# Minibinder mutations against a Streptomyces metallo-hydrolase

The target is an M20/M25/M40 family metallo-hydrolase from an unclassified Streptomyces.

Target sequence, possibly a single domain: MTPVAAPETQPPRAEVKAAVELYLALHRAPELSGAEHATAALLADRLTALGLTVHRGLAGTPSFLAELRNGPGPTVLIRTELDALPVTEATGLPYASTVPGAMHACGHDLHAAAALGVVSVLNDY

Starting binder sequence: MSEDERKRLEALEIAIRQASASGGSRPHMMFLLIKTKWKRLIDAASEFIKEFEEELPEIFGEYFR

Structure prediction before any mutation:
């Protein structure tokens, strides 16, 4: 019997690759507080495509709720803010903001991408 | 739609309206409600985070220094 555990040598899962691409896309297209329409639509569309039940336009805003129910355990609610900050990005990165005066400097794009990644992995189980 | 689902949506909408009434621009949000087996949630999160960090470009080193 070989009790070897070398899980880190696997190729990236499709869910991880998709989450990285989502992060890059969000980072390039930041939206300020109250104006997060395209960000909300992109995320809600992706969650809908994964098969989650999605309720959009909460209180007449871009805010939305997505639900995943595939087991008997506790119910957890995760909240992710969608806004970017009014900051001009000067990082020089290949995926830097394309919107003058707006940048995801608080990492909300990273949080949203990670959250969708976890959901996509959960959806596979 | 179940009564529990309807009540949850109503509560979220009330909270959003209250936050908007405080004045100024407020961030809008993605809410994720997850009901799944506990071990499944932990395994999925652990597996994802490990691989995600390996695949991210050098953004943390440059960005958060």
């Amino acid at each position: 019997m070989t009790p070897v555990a070398a899980p880190e040598t696997q190729p990236p899962r499709a869910e991880v690759k998709a989450a990285v691409e989502l992060y890059l896309a969000l980072h390039r297209a930041p939206e300020l507080s109250g104006a997060e329409h395209a960000t909300a639509a992109l995320l809600a569309d992706r969650l809908t495509a994964l098969g989650l039940t999605v309720h959009r336009g909460l209180a007449g805003t871009p805010s939305f709720l997505a639900e995943l129910r595939n087991g008997p355990g506790p119910t957890v609610l995760i909240r992710t803010e969608l806004d970017a900050l009014p900051v001009t990005e000067a990082t020089g990165l290949p995926y830097a903001s394309t919107v003058p005066g707006a940048m995801h400097a608080c990492g909300h794009d990273l949080h949203a991408a990670a959250a969708l990644g976890v959901v996509s992995v959960l959806n596979d189980y | 739609m179940s009564e529990d689902e309807r009540k949850r949506l109503e509560a979220l909408e009330i909270a959003i309206r209250q936050a908007s009434a405080s004045g100024g621009s407020r961030p809008h949000m993605m809410f994720l409600l997850i009901k799944t087996k506990w071990k499944r949630l932990i395994d999925a999160a652990s597996e994802f985070i490990k691989e995600f960090e390996e695949e991210l470009p050098e953004i943390f080193g440059e960005y958060f220094r």

All structures and effects on binding described here are computed predictions, not laboratory measurements.

## Glu13Asp, Leu33Phe, Ala44Gly

With aspartate in place of the binder's Glu13, phenylalanine in place of Leu33 and glycine in place of Ala44, predicted binding stays about level. On the binder's strand, Phe33 adds packing against target Leu65 and Leu77. In its helices, Asp13 loses target Leu58 and Gly44 only grazes target Val121 and Leu122. These changes may cancel out, and the starting design remains the current lead.

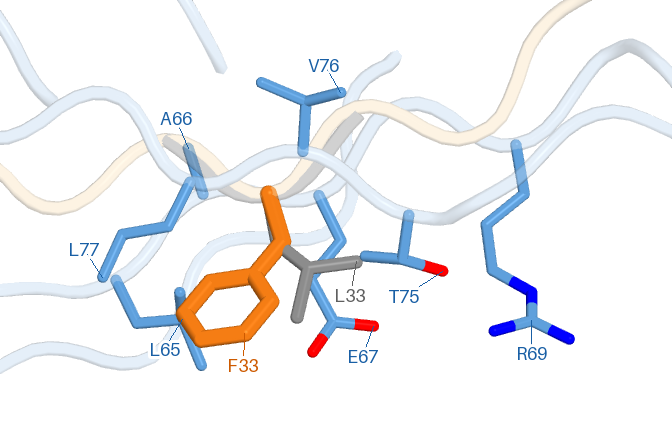
Phenylalanine (orange) in place of Leu33 (gray), near target Leu65 and Leu77 (blue). Only one of the repeated predictions is pictured each time, with dashes for its possible hydrogen bonds; the text counts only contacts that most of the models share.

## Arg26Lys, Arg40His

The complex with lysine in place of Arg26 and histidine in place of Arg40 is predicted to be about as tight as the current lead's. Loop residue 26 bonds to target Gly34 through its backbone, which lysine preserves. In the second helix, His40 keeps target Tyr125 but loses Asn70 and Leu122. Neither mutation is kept.

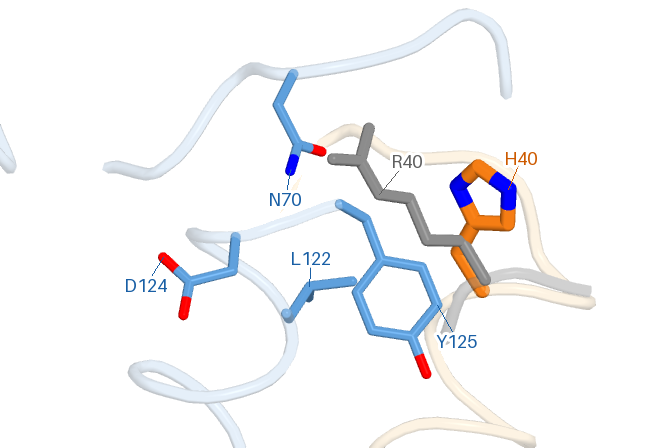
Histidine in place of Arg40, near target Asn70, Leu122 and Tyr125.

## Arg26Gln, Lys35Leu, Pro57Met

As for glutamine in place of Arg26, leucine in place of Lys35 and methionine in place of Pro57, the mutant is expected to bind about as well as before and is set aside. Most backbone hydrogen bonds at 26 and 35 survive, which may explain the tolerance. In the third helix, Met57 gives up proline's contacts with target Leu24 and Tyr95.

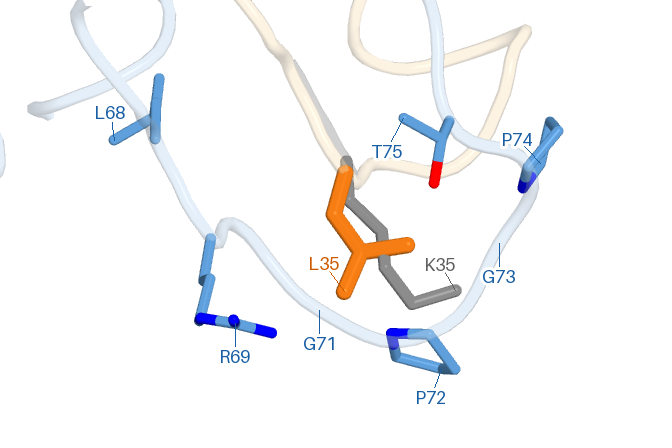
Leucine in place of Lys35, near target Arg69 and Gly73.

## Lys35Asp, Phe52Met

Aspartate in place of Lys35, with methionine in place of Phe52, is predicted to disfavor complex formation. Asp35 gains a salt bridge to target Arg69, but second-helix Met52 touches only target Val20, losing Ala19, Leu110 and Ala114. The lost hydrophobic packing plausibly outweighs the new charge pair.

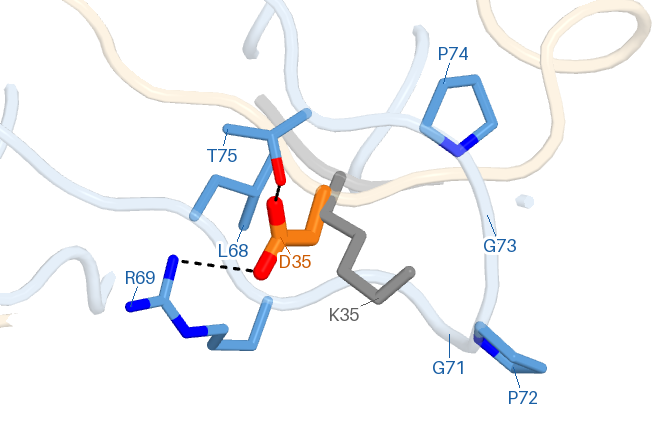
Aspartate in place of Lys35, near target Arg69 and Thr75.

## Leu33Ala, Leu41Phe

Alanine in place of Leu33 and phenylalanine in place of Leu41 are predicted to render the binder far more potent at binding. Leu41, in the second helix, hardly reaches the target, whereas the larger ring rests against target Val76 and Ile78. Ala33 loses target Thr75 but retains backbone bonds to target Ala66 and Leu68. Better hydrophobic filling at 41 is a plausible cause, although neither mutation is tested alone. This mutant becomes the current lead.

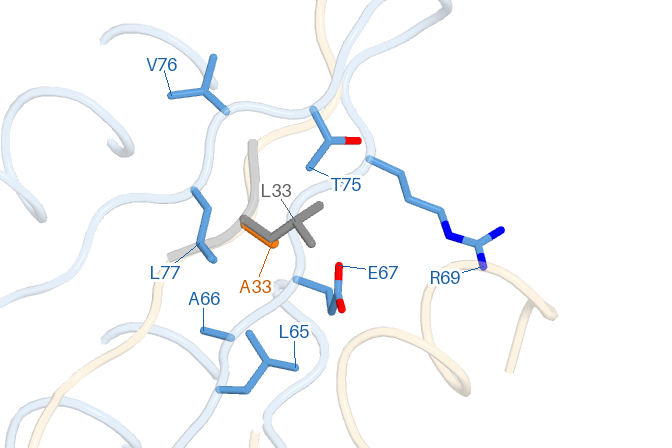
Alanine in place of Leu33, near target Ala66 and Thr75.

## Glu5Ile, Tyr63Gln

With isoleucine in place of Glu5 and glutamine in place of Tyr63, predicted binding falls sharply. The binder's first helix loses salt bridges from Glu5 to target Arg69 and from Arg8 to target Glu67. In the third helix, glutamine cannot reproduce tyrosine's packing against target Leu93 and Tyr95. Either site could be responsible.

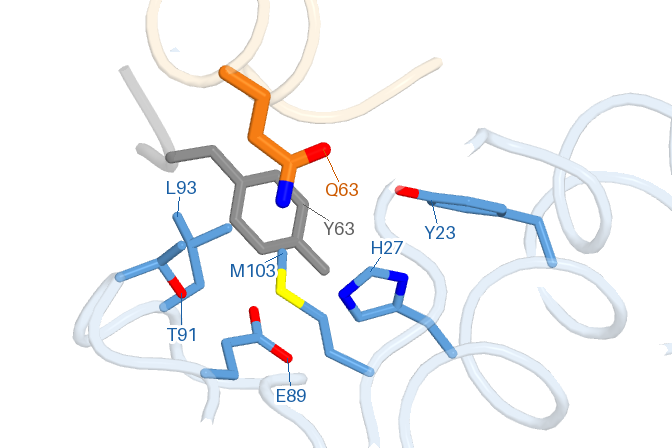
Glutamine in place of Tyr63, with the old binder overlaid on the new pose, near target Tyr23, His27 and Met103.

## Arg8His, Met29Phe, Ile59Val

The complex with histidine in place of Arg8, phenylalanine in place of Met29 and valine in place of Ile59 is predicted to be much looser. His8 loses the salt bridge to target Glu67 and contact with Leu65, while the shorter Val59 no longer reaches target Val20. Phe29 keeps methionine's partners, so the contacts point toward the other two mutations.

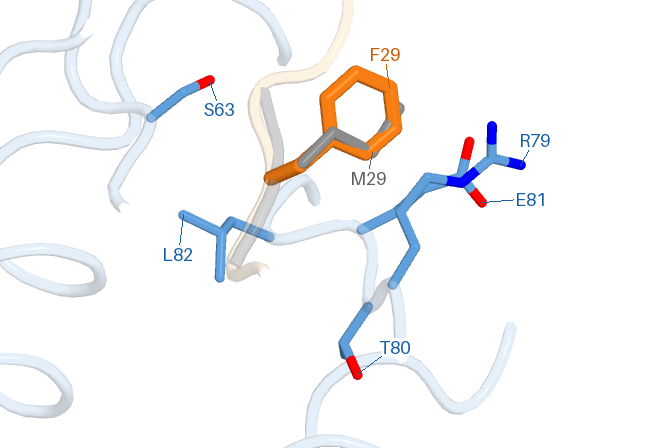
Phenylalanine in place of Met29, near target Arg79 and Glu81.

## Glu13Ile, Tyr63His

As for isoleucine in place of Glu13 and histidine in place of Tyr63, the mutant is expected to bind far worse. Ile13 still touches target Leu58, but its side chain cannot hydrogen-bond to the backbone of target Ala59. His63 finds no lasting partner, suggesting that the smaller ring is a poor substitute for tyrosine.

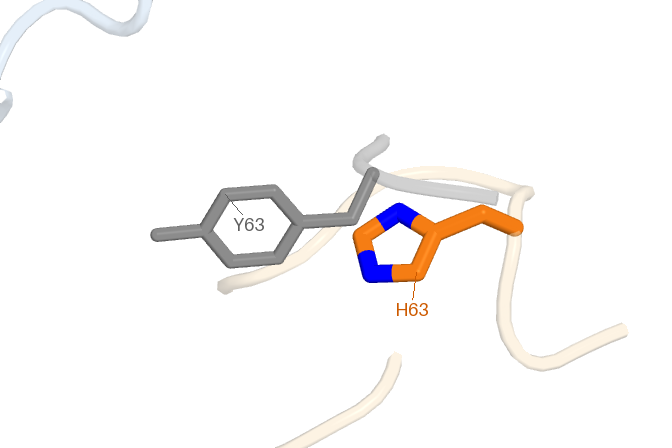
Histidine in place of Tyr63, with the old binder overlaid on the new pose and no target residue close enough to draw.

## Glu5Tyr, Ala33Asp

Tyrosine in place of Glu5, with aspartate in place of Ala33, is computed to disfavor complex formation. Tyr5 gains target His55 and Leu65, but the first helix's salt bridges disappear. Asp33 keeps its backbone bonds, though its charge may be unwelcome near the target's hydrophobic Leu65 and Leu77.

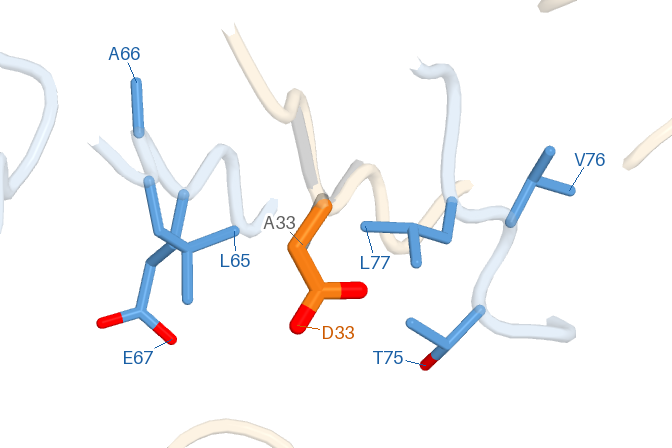
Aspartate in place of Ala33, near target Leu65, Glu67 and Leu77.

## Leu32Tyr, Ala33Ile, Tyr63Ile

Tyrosine in place of Leu32 and isoleucine in place of both Ala33 and Tyr63 are predicted to make binding far weaker. Both strand residues gain contacts, with Tyr32 reaching target Leu116 and Val119, but Ile63 merely brushes target Thr91 and Leu93. Losing Tyr63, crowding the strand, or both may account for the drop.

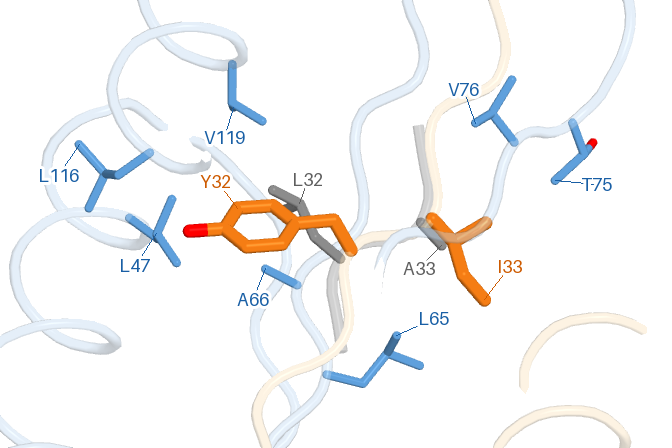
Tyrosine in place of Leu32 and isoleucine in place of Ala33, near target Leu47, Leu65 and Val119.

## Glu13Leu, Ser25Asn, Leu32Val

With leucine in place of Glu13, asparagine in place of Ser25 and valine in place of Leu32, predicted binding goes down. Val32 falls short of target Leu47 and Ala115, and Leu13 loses the hydrogen bond to target Ala59. A new backbone bond from Asn25 to target Ser33 apparently does not compensate.

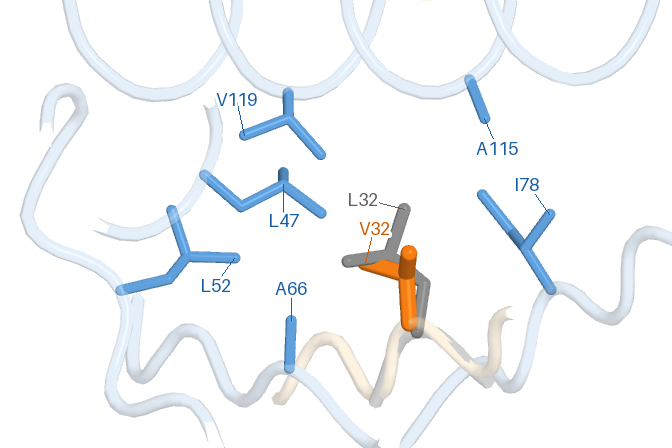
Valine in place of Leu32, near target Leu47 and Ala115.

## Asp4Glu, Met29Arg

The complex with glutamate in place of Asp4 and arginine in place of Met29 is modelled as about equally tight, so the current lead stands. Glu4 hydrogen-bonds to target Thr75. Arg29 forms a salt bridge with target Glu81 but also lies beside target Arg79, so repulsion may offset attraction.

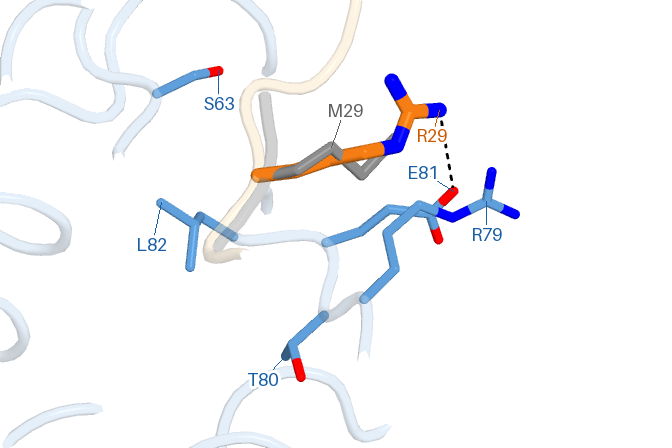
Arginine in place of Met29, near target Arg79 and Glu81.

## His28Pro, Lys35Ser, Phe41Leu

As for proline in place of His28, serine in place of Lys35 and leucine in place of Phe41, predicted binding ends up far worse. Loop residue Pro28 loses target Thr61 and Ser63 and, lacking an amide hydrogen, the backbone bond to target Glu36. Leu41 loses target Ile78, while Ser35 trades a bond to target Gly73 for one to Thr75. Positions 28 and 41 seem the likelier causes.

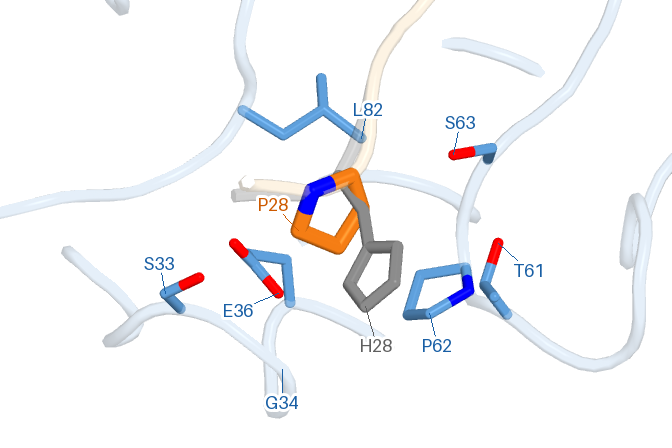
Proline in place of His28, near target Glu36, Thr61 and Ser63.

## Glu13Asp, Ile16Tyr, Glu51Asp

Aspartate in place of both Glu13 and Glu51, with tyrosine in place of Ile16, is expected to disfavor complex formation. Asp13 makes no stable contact, Asp51 only skims target Arg13 and Val16, and Tyr16 loses target Leu58. The shorter acids may lack reach, although an earlier mutant tolerates Asp13.

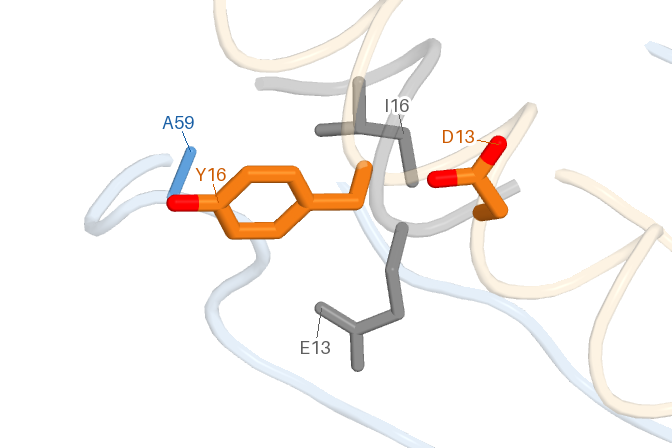
Tyrosine in place of Ile16 and aspartate in place of Glu13, with the old binder overlaid on the new pose, near target Ala59.

## Ile16Lys, Phe41His, Ala45Thr

Lysine in place of Ile16, histidine in place of Phe41 and threonine in place of Ala45 leave predicted binding potency about equal and are not kept. Lys16 largely releases target Leu58 and Ala59, while Thr45 keeps target Val118. His41 lies against target Val76 and Leu122, suggesting that another flat ring can serve here. Binder Glu5 loses its salt bridge without evident net cost.

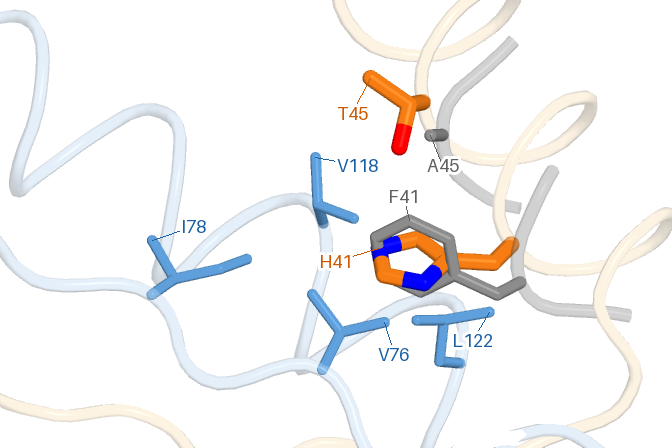
Histidine in place of Phe41 and threonine in place of Ala45, near target Val76, Val118 and Leu122.

## Met29Leu, Leu56Tyr, Glu62Lys

With leucine in place of Met29, tyrosine in place of Leu56 and lysine in place of Glu62, predicted binding goes up. Loop residue Tyr56 leaves target Leu110 and spreads across target Pro12, Val16, Lys17 and Val20. Lys62 hydrogen-bonds to target Tyr95, where glutamate had no steady partner. Leu29 preserves methionine's contacts, so the gain may come from the other two positions, though none is isolated. This mutant becomes the current lead.

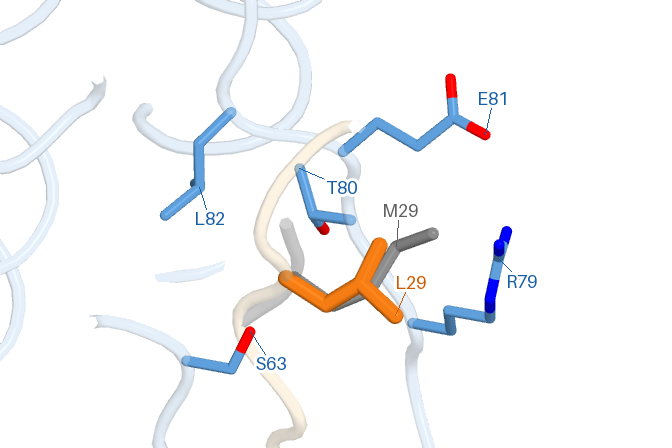
Leucine in place of Met29, near target Arg79 and Glu81.

## Asp4Glu, Glu5Gln

The complex with glutamate in place of Asp4 and glutamine in place of Glu5 is predicted to be looser than the current lead's. Glu4 scarcely meets target Thr75. Neutral Gln5 hydrogen-bonds to target Glu67 but forfeits the salt bridge to target Arg69, suggesting that the charge is worth more.

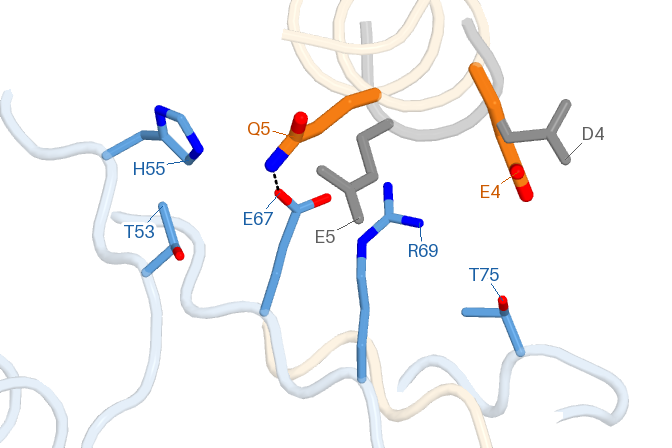
Glutamine in place of Glu5 and glutamate in place of Asp4, near target Glu67, Arg69 and Thr75.

## Final design and target preferences

The best design carries leucine in place of Met29, alanine in place of Leu33, phenylalanine in place of Leu41, tyrosine in place of Leu56 and lysine in place of Glu62. It is predicted to bind far better than the start, with a confidently modelled interface.

Final binder sequence: MSEDERKRLEALEIAIRQASASGGSRPHLMFLAIKTKWKRFIDAASEFIKEFEEEYPEIFGKYFR

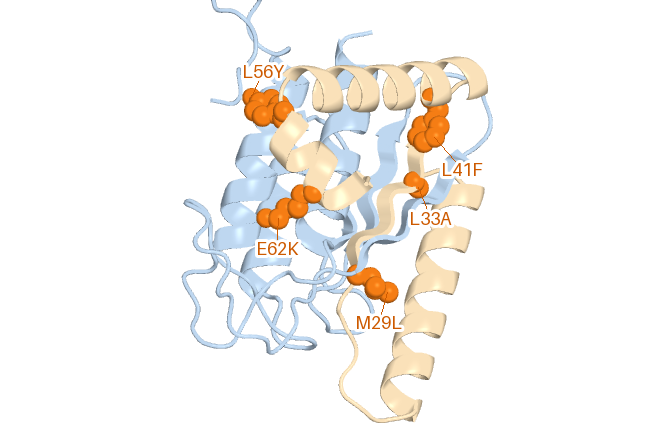
The final complex, with the target pale blue, the binder pale orange and the mutated side chains as orange spheres.

The predictions favor a binder strand, residues 29–35, whose backbone pairs with target strands on both sides, with hydrophobic Met30, Phe31 and Leu32 and a small alanine at 33. They favor aromatic side chains over the target's hydrophobic patches, at binder positions 41, 52, 56 and 63, alongside the unmutated Phe48. Polar support comes from binder His28 and Lys62, and from binder Glu5 and Arg8 opposite target Arg69 and Glu67.

Because every mutant combines mutations, these preferences are inferences. The predictions argue most consistently against replacing binder Tyr63 or removing the charge of Glu5. They also caution against shrinking or enlarging Leu32, and against proline at 28 or aspartate at 33.